The target is a putative gamma-glutamylcyclotransferase from Pseudomonadota, possibly one domain of the full protein.

Target sequence: MSTYSVFTYGTLQVPVVMHAVTGKELKPVAATLVGYQCFKFREKTFPGIIKNSTCTIDGMLYRNIDQQTLERIDQFEDVAYERCMLDVQVGDKTEQAFVYVTRDEYRKWLSDEEWDLVEFEREHLEKYLKRIAGL

Starting binder: SLSRAERRWQLMMKYRKQILKLFYKAEEEIGLNAEIAKAILREFAAKHPDFRELFPNVFRPDVTFEEIPETFFI

In silico complex, binder last:
Amino acid sequence: MSTYSVFTYGTLQVPVVMHAVTGKELKPVAATLVGYQCFKFREKTFPGIIKNSTCTIDGMLYRNIDQQTLERIDQFEDVAYERCMLDVQVGDKTEQAFVYVTRDEYRKWLSDEEWDLVEFEREHLEKYLKRIAGL
Amino acid sequence: SLSRAERRWQLMMKYRKQILKLFYKAEEEIGLNAEIAKAILREFAAKHPDFRELFPNVFRPDVTFEEIPETFFI
Repeated sequence: MSTYSVFTYGTLQVPVVMHAVTGKELKPVAATLVGYQCFKFREKTFPGIIKNSTCTIDGMLYRNIDQQTLERIDQFEDVAYERCMLDVQVGDKTEQAFVYVTRDEYRKWLSDEEWDLVEFEREHLEKYLKRIAGL
Repeated sequence: SLSRAERRWQLMMKYRKQILKLFYKAEEEIGLNAEIAKAILREFAAKHPDFRELFPNVFRPDVTFEEIPETFFI
């Protein structure tokens, strides 16, 4: 049975959000993605990433994701994303993981403002969870 | 096993993505505001009766933009 890894840099880094989406208590490890920059989407509370060779983003790597869980995450993600297989860094090691990257045709919906996880948790998380629960 | 909640999730995710595409297109062509979003949702519901069952409150006359099922905006 195949398992997958998923690197998250946005709202799914928050354990309660991942649980709300997948129904599972998944335990991630800290990871980074080199060569990408993370921006707010216009009028959204979640971010998108685009290539930038001078940037690195922090995130969380979820390993041992089964097919059903991956499909659930796919269903949850906005139409503006494409799921890509990329190298991520975990300490000194490189691991492949799925990453949701902004599709070229939706890049115009990114603002020039960098997305901040602490701001999201403080100001948007509660409402975001209610939106997921309404699903 | 498949619960009522899981069936609801899959149906909502199907329609949510279709609605998101309509919202992005509307924003690009004419702009998106509460009245345009409501019009899009009402037209969609006319074509998809099971969509209306998912969101029975979305078509009340007193629904504001903030009360439209924000699951389309996650």

The site takes in the target's stretch from E71 to A80, a helical patch bearing Y106, K108 and W109, and the C-terminal region from K127 to L135. The binder meets it with helix 1, helix 3 and a closing loop. All structures and changes in binding here are computed, not measured.

## Design 1

E28R reverses a helix 1 charge that pairs with the target's K108, beside W109. The edit should make binding much weaker. No reliable pose emerges, probably because arginine turns attraction to K108 into repulsion.

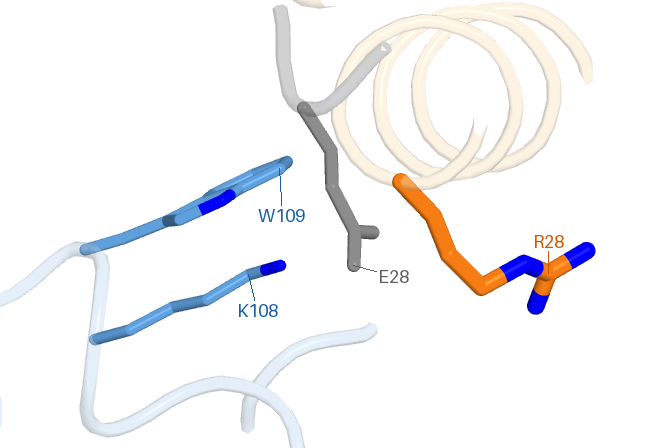
E28R beside the target's K108 and W109, with the old side chain gray, the new one orange and target residues blue. Here and below, any dashes link polar atoms that lie close in one sampled model; the description keeps to bonds found in a majority of the models.

## Design 2

E6W/W9Y/M12L alters early helix 1. On the target, E6 pairs with R72, W9 packs against R72 and L135 and hydrogen-bonds to Q75, and M12 touches L135. Predicted recognition is poorer than the incumbent's. L12 still reaches L135, but W6 finds no lasting partner and Y9 only grazes the surface. The lost salt bridge and the smaller ring may both contribute.

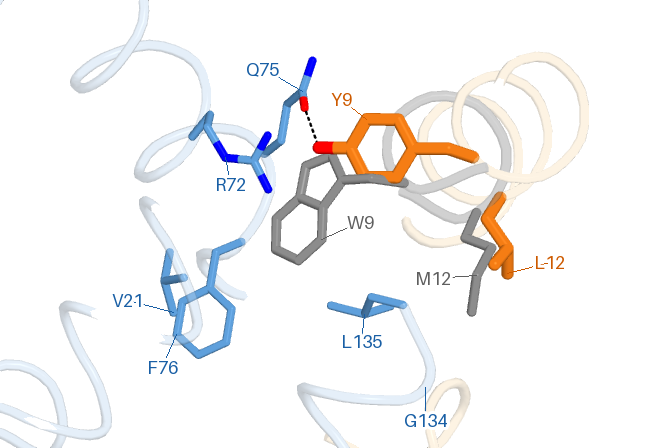
W9Y and M12L near the target's R72, Q75 and L135.

## Design 3

The binder is changed by L20Q, at a mid-helix 1 leucine resting on the target's V79. Enhanced binding is predicted, and this becomes the incumbent. Glutamine keeps that contact and hydrogen-bonds to D78 and the V79 backbone. Its amide seems to suit a loop offering polar partners that leucine cannot use.

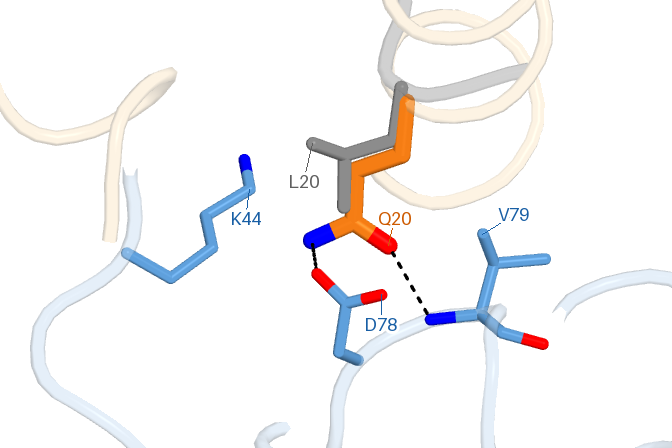
L20Q with the target's K44, D78 and V79.

## Design 4

E28D shortens the helix 1 acid that meets the target's K108 and W109. It should leave binding about the same, so the incumbent stays. Aspartate keeps both contacts, suggesting that charge matters more than length here.

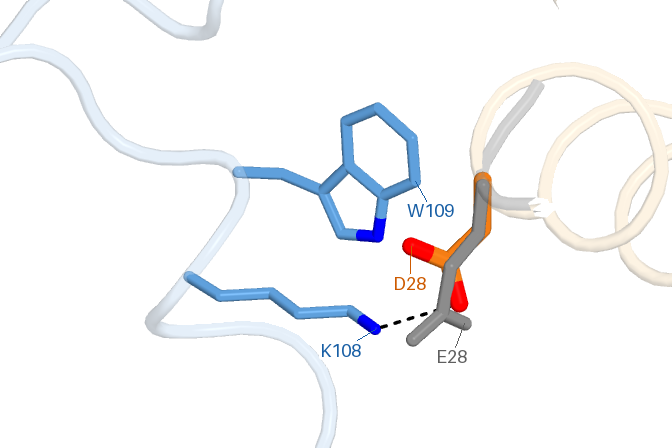
E28D beside the target's K108 and W109.

## Design 5

R8E/M13Y/K17R changes three helix 1 residues. R8 contacts the target's G134 backbone and L135, M13 lies against Q75 and L135, and K17 touches V79 and hydrogen-bonds to the D74 and E77 backbone. Modelled recognition is far poorer than the incumbent's. With no dependable pose, the effects of charge reversal and added bulk cannot be separated.

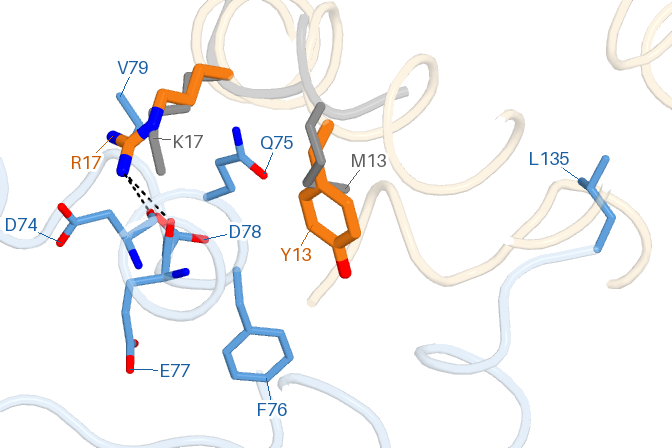
M13Y and K17R along the target's D74 to V79 and L135.

## Design 6

The binder takes W9L, replacing the helix 1 tryptophan that packs against the target's R72, F76 and L135 and hydrogen-bonds to Q75. The predicted result is impaired binding. Leucine reaches only L135, and the salt bridge from binder E6 to R72 also disappears. Like tyrosine earlier, it seems unable to span the surface that the indole covers.

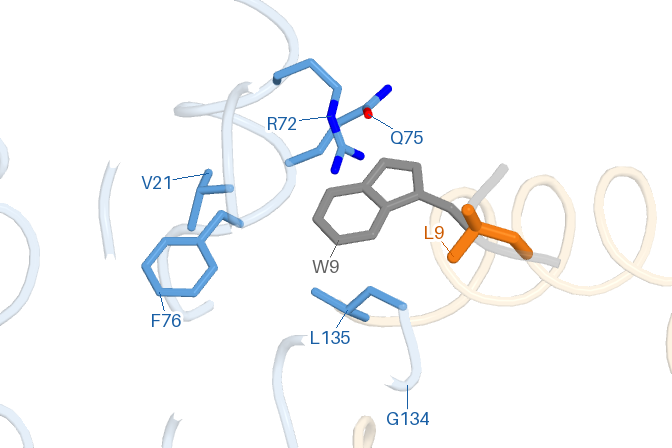
W9L among the target's R72, Q75, F76 and L135.

## Design 7

R16N shortens a helix 1 residue that hydrogen-bonds to the backbone of the target's Q75 and F76. This should weaken binding. Asparagine keeps only the Q75 bond, and although some neighbours gain contacts, binder W9 and Q20 each lose a hydrogen bond. Arginine's reach and multiple donors probably serve this backbone better.

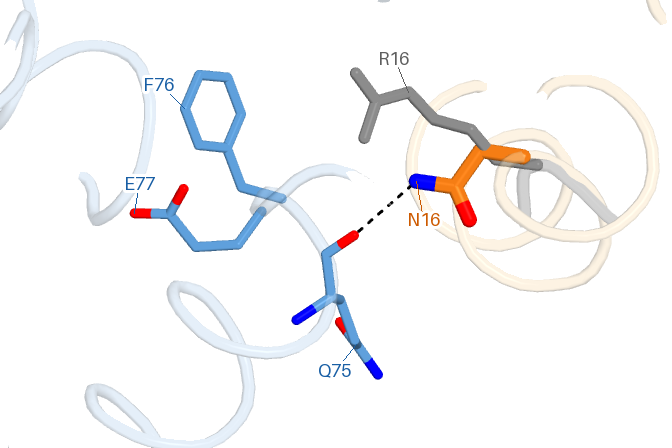
R16N facing the target's Q75, F76 and E77.

## Design 8

Q10R/E27D/E28D edits both ends of helix 1. Q10 only brushes the target's Q75, E27 lies on W109, and E28 meets K108 and W109. Predicted recognition improves greatly, making this the incumbent.

R10 forms a salt bridge with the target's E71, D27 hydrogen-bonds to W109, and D28 keeps its partners. Binder F73 gains packing on K44 and F46, while R8 loses its contacts and Q20 its bond to D78. Since E28D alone was neutral, the other two edits are likelier sources of the gain, but neither is isolated.

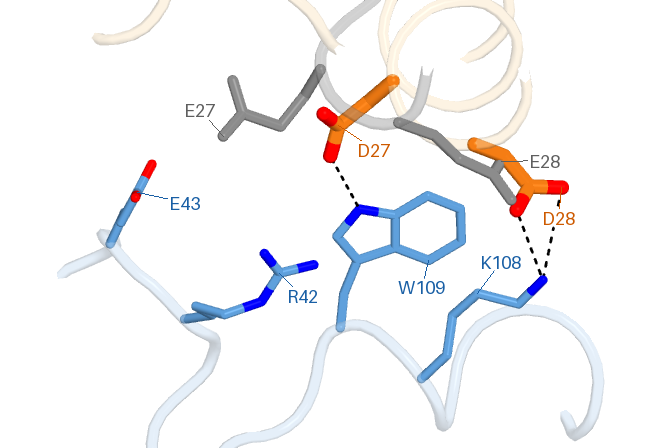
E27D and E28D near the target's K108 and W109.

## Design 9

The binder is changed by W9D/R10H/R16L, all in helix 1. W9 lies against the target's R72, Q75 and L135, R10 pairs with E71, and R16 bonds to the F76 backbone. Severe impairment is predicted, and no pose can be trusted. Losing a large ring, a firm positive charge and a backbone donor together plausibly leaves this end poorly anchored.

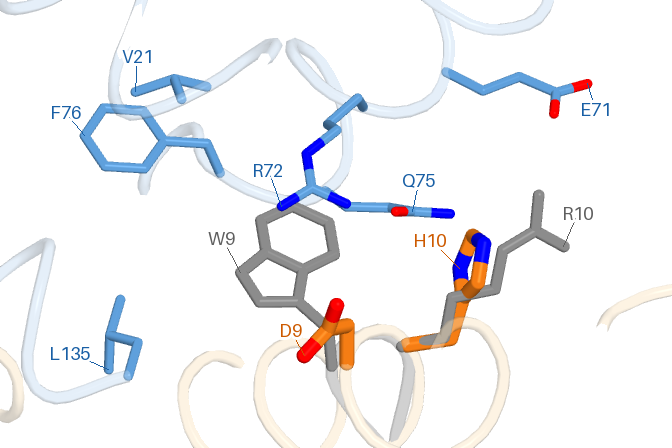
W9D and R10H overlaid on the incumbent's pose, near the target's E71, R72, Q75 and L135.

## Design 10

In R16V/Y24D/E70Q, helix 1 gives up R16, bonded to the target's F76 backbone, and Y24, which hydrogen-bonds to D78 and packs against D78, V79, Y106 and W109. E70, in binder helix 3, touches R131. These edits should make binding much weaker. The model finds no convincing pose. Valine cannot replace arginine's hydrogen bond, and D24 would put an acid near D78, though the blame cannot be divided.

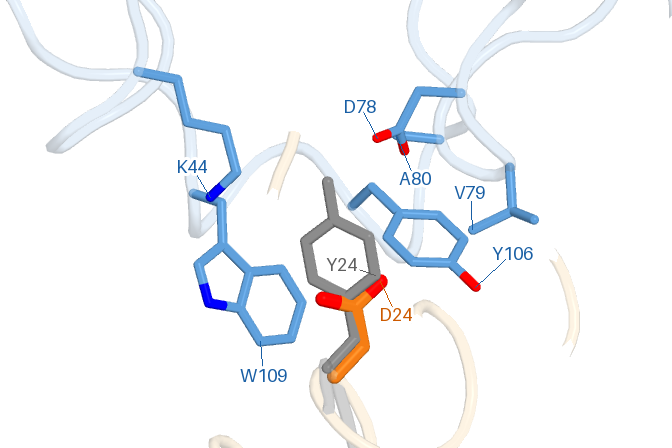
Y24D overlaid on the incumbent's pose, among the target's D78, V79, Y106 and W109.

## Design 11

K21S/Y24K/I74V alters two helix 1 residues: K21, on the target's V79, and Y24, spanning D78, V79, Y106 and W109. It also trims I74, which packs from the binder's closing loop against F76, Y128, I132 and L135. Computed recognition falls far below the incumbent's, with no reliable pose. All three edits remove packing surface, a likely shared cause.

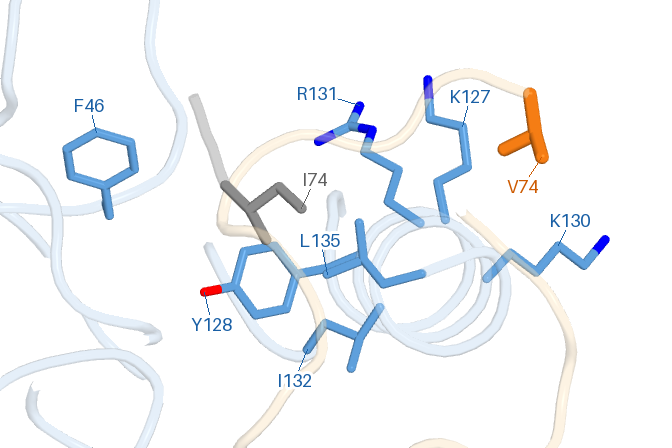
I74V overlaid on the incumbent's pose, near the target's Y128, I132 and L135.

## Design 12

The binder takes M13N/R42E/P69Q. M13 in helix 1 touches the target's Q75 and L135, while R42 in helix 2 and P69 in helix 3 have no lasting target contact. Enhanced binding is predicted, and all three edits carry forward. N13 keeps only Q75, E42 still has no partner, Q69 skims E43, and binder I74 loses I132. These contacts do not explain the gain.

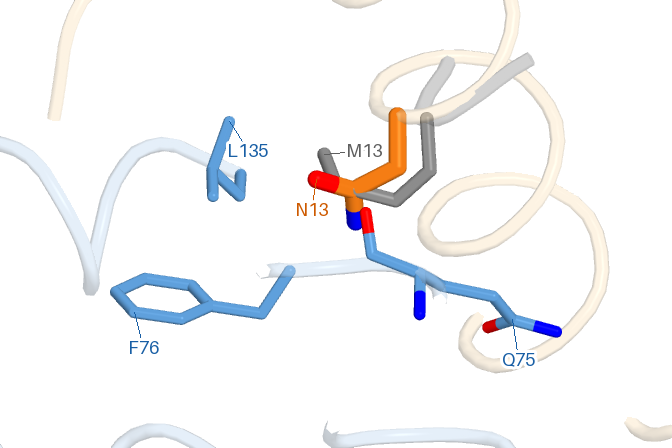
M13N near the target's Q75, F76 and L135.

## Design 13

N13R/R16E/F73Y changes helix 1 residues touching the target's Q75 and F76 backbone, respectively, plus the loop phenylalanine on K44 and F46. Binding should be much weaker.

R13 bonds to the target's backbone from Q75 to E77 but sits near the like-charged R131. E16 pairs with R131, and Y73 packs there while making a backbone hydrogen bond with K44. Binder Q20 and Y24 lose their hydrogen bonds to V79 and D78. The new contacts apparently fail to make up for a disturbed central interface.

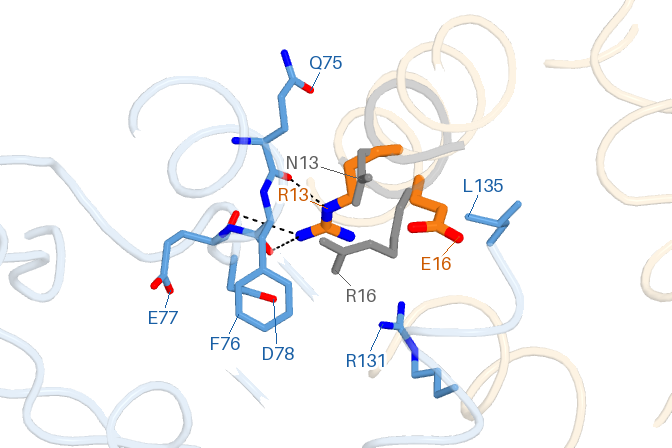
N13R and R16E near the target's Q75, F76, E77 and R131.

## Design 14

Y24E/F73M/I74V replaces helix 1's Y24, now touching the target's K44 as well as D78, V79, Y106 and W109. In the binder's loop, F73 lies on K44 and F46, and I74 on F76, Y128 and L135. Predicted recognition is far poorer than the incumbent's, and the pose is uncertain. Removing two rings and shortening the isoleucine probably costs too much nonpolar contact.

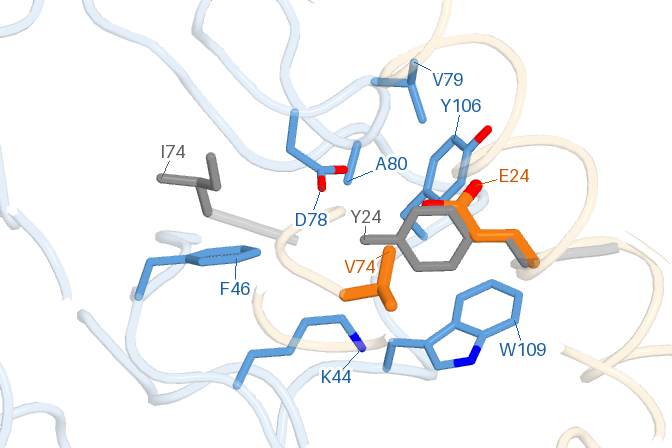
Y24E and I74V overlaid on the incumbent's pose, with the target's F46, D78, Y106 and W109.

## Design 15

The binder is changed by Q69N, at a helix 3 residue that skims the target's E43. No net effect on binding is predicted, and Q69 stays. Asparagine hydrogen-bonds to the E43 backbone, but a bond at the rim may do little more than replace one to water.

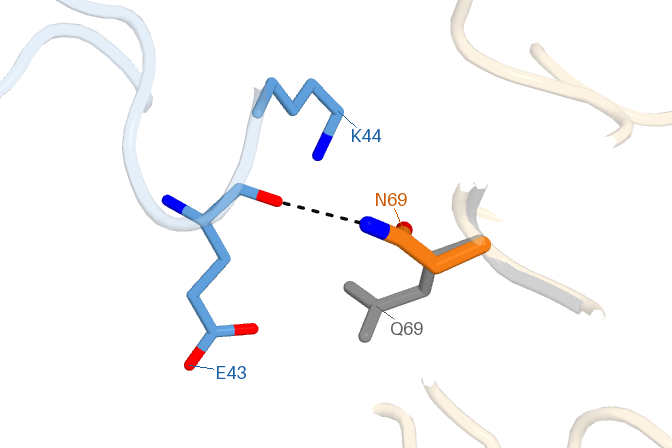
Q69N beside the target's E43 and K44.

## Design 16

Y24D/Q69R/I74F changes the helix 1 tyrosine spanning the target's K44, D78, V79, Y106 and W109, the helix 3 glutamine near E43, and the loop isoleucine on F76, Y128 and L135. These edits should weaken binding greatly. No credible pose remains. Losing Y24 is a plausible cause, although phenylalanine may also crowd the isoleucine's space.

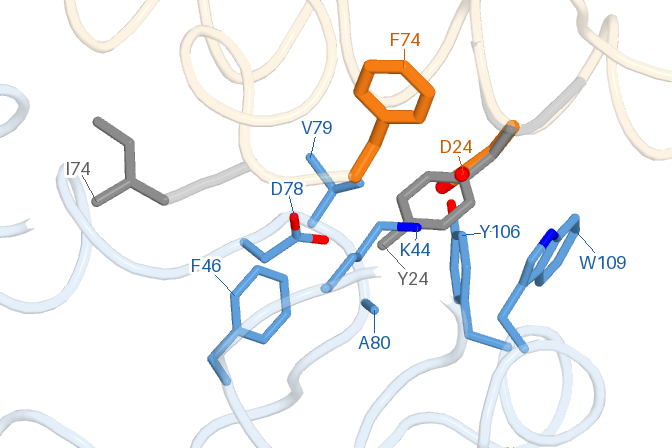
Y24D and I74F overlaid on the incumbent's pose, with the target's F46, D78, Y106 and W109.

## What the target wants

The best design is design 12, carrying Q10R/M13N/L20Q/E27D/E28D/R42E/P69Q. It has a confidently modelled interface and is predicted to bind far better than the start.

Final binder: SLSRAERRWRLMNKYRKQIQKLFYKADDEIGLNAEIAKAILEEFAAKHPDFRELFPNVFRPDVTFEEIQETFFI

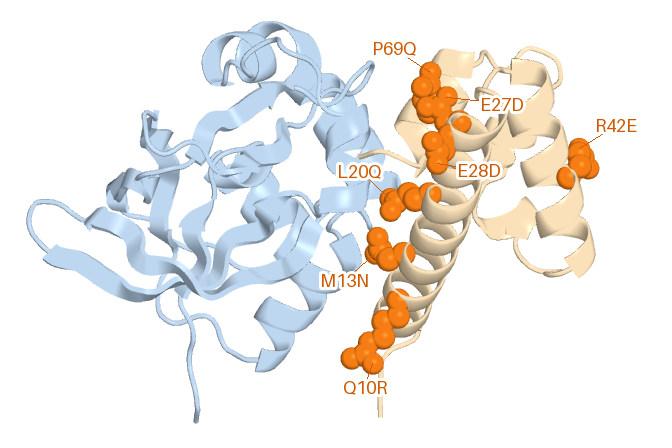
The final complex, with the target pale blue, the binder pale orange and side chains that differ from the start as orange spheres.

Single edits give the firmest guidance, all in helix 1. The predictions favor tryptophan at binder position 9, covering the target's V21, R72, F76 and L135, and a long hydrogen-bond donor at 16 for the F76 backbone. They prefer glutamine to leucine at 20, against D78 and V79, and accept either acid at 28, opposite K108.

Grouped edits more tentatively support binder Y24 between the target's D78 loop and W109, and the nonpolar F73 and I74 against F46 and the C-terminal helix. Every design replacing Y24 loses its pose, though each also carries other edits. Binder R10 and D27 arrive with the largest predicted gain, but R10's salt bridge is absent from the final model. Binder E6 and K17 keep their polar contacts and are never tested alone.

The predictions argue against a positive charge at binder position 28, smaller side chains at 9 or 16, and probably any charged residue at 24. They also give little reason to trade the central contacts for extra polar bonds elsewhere.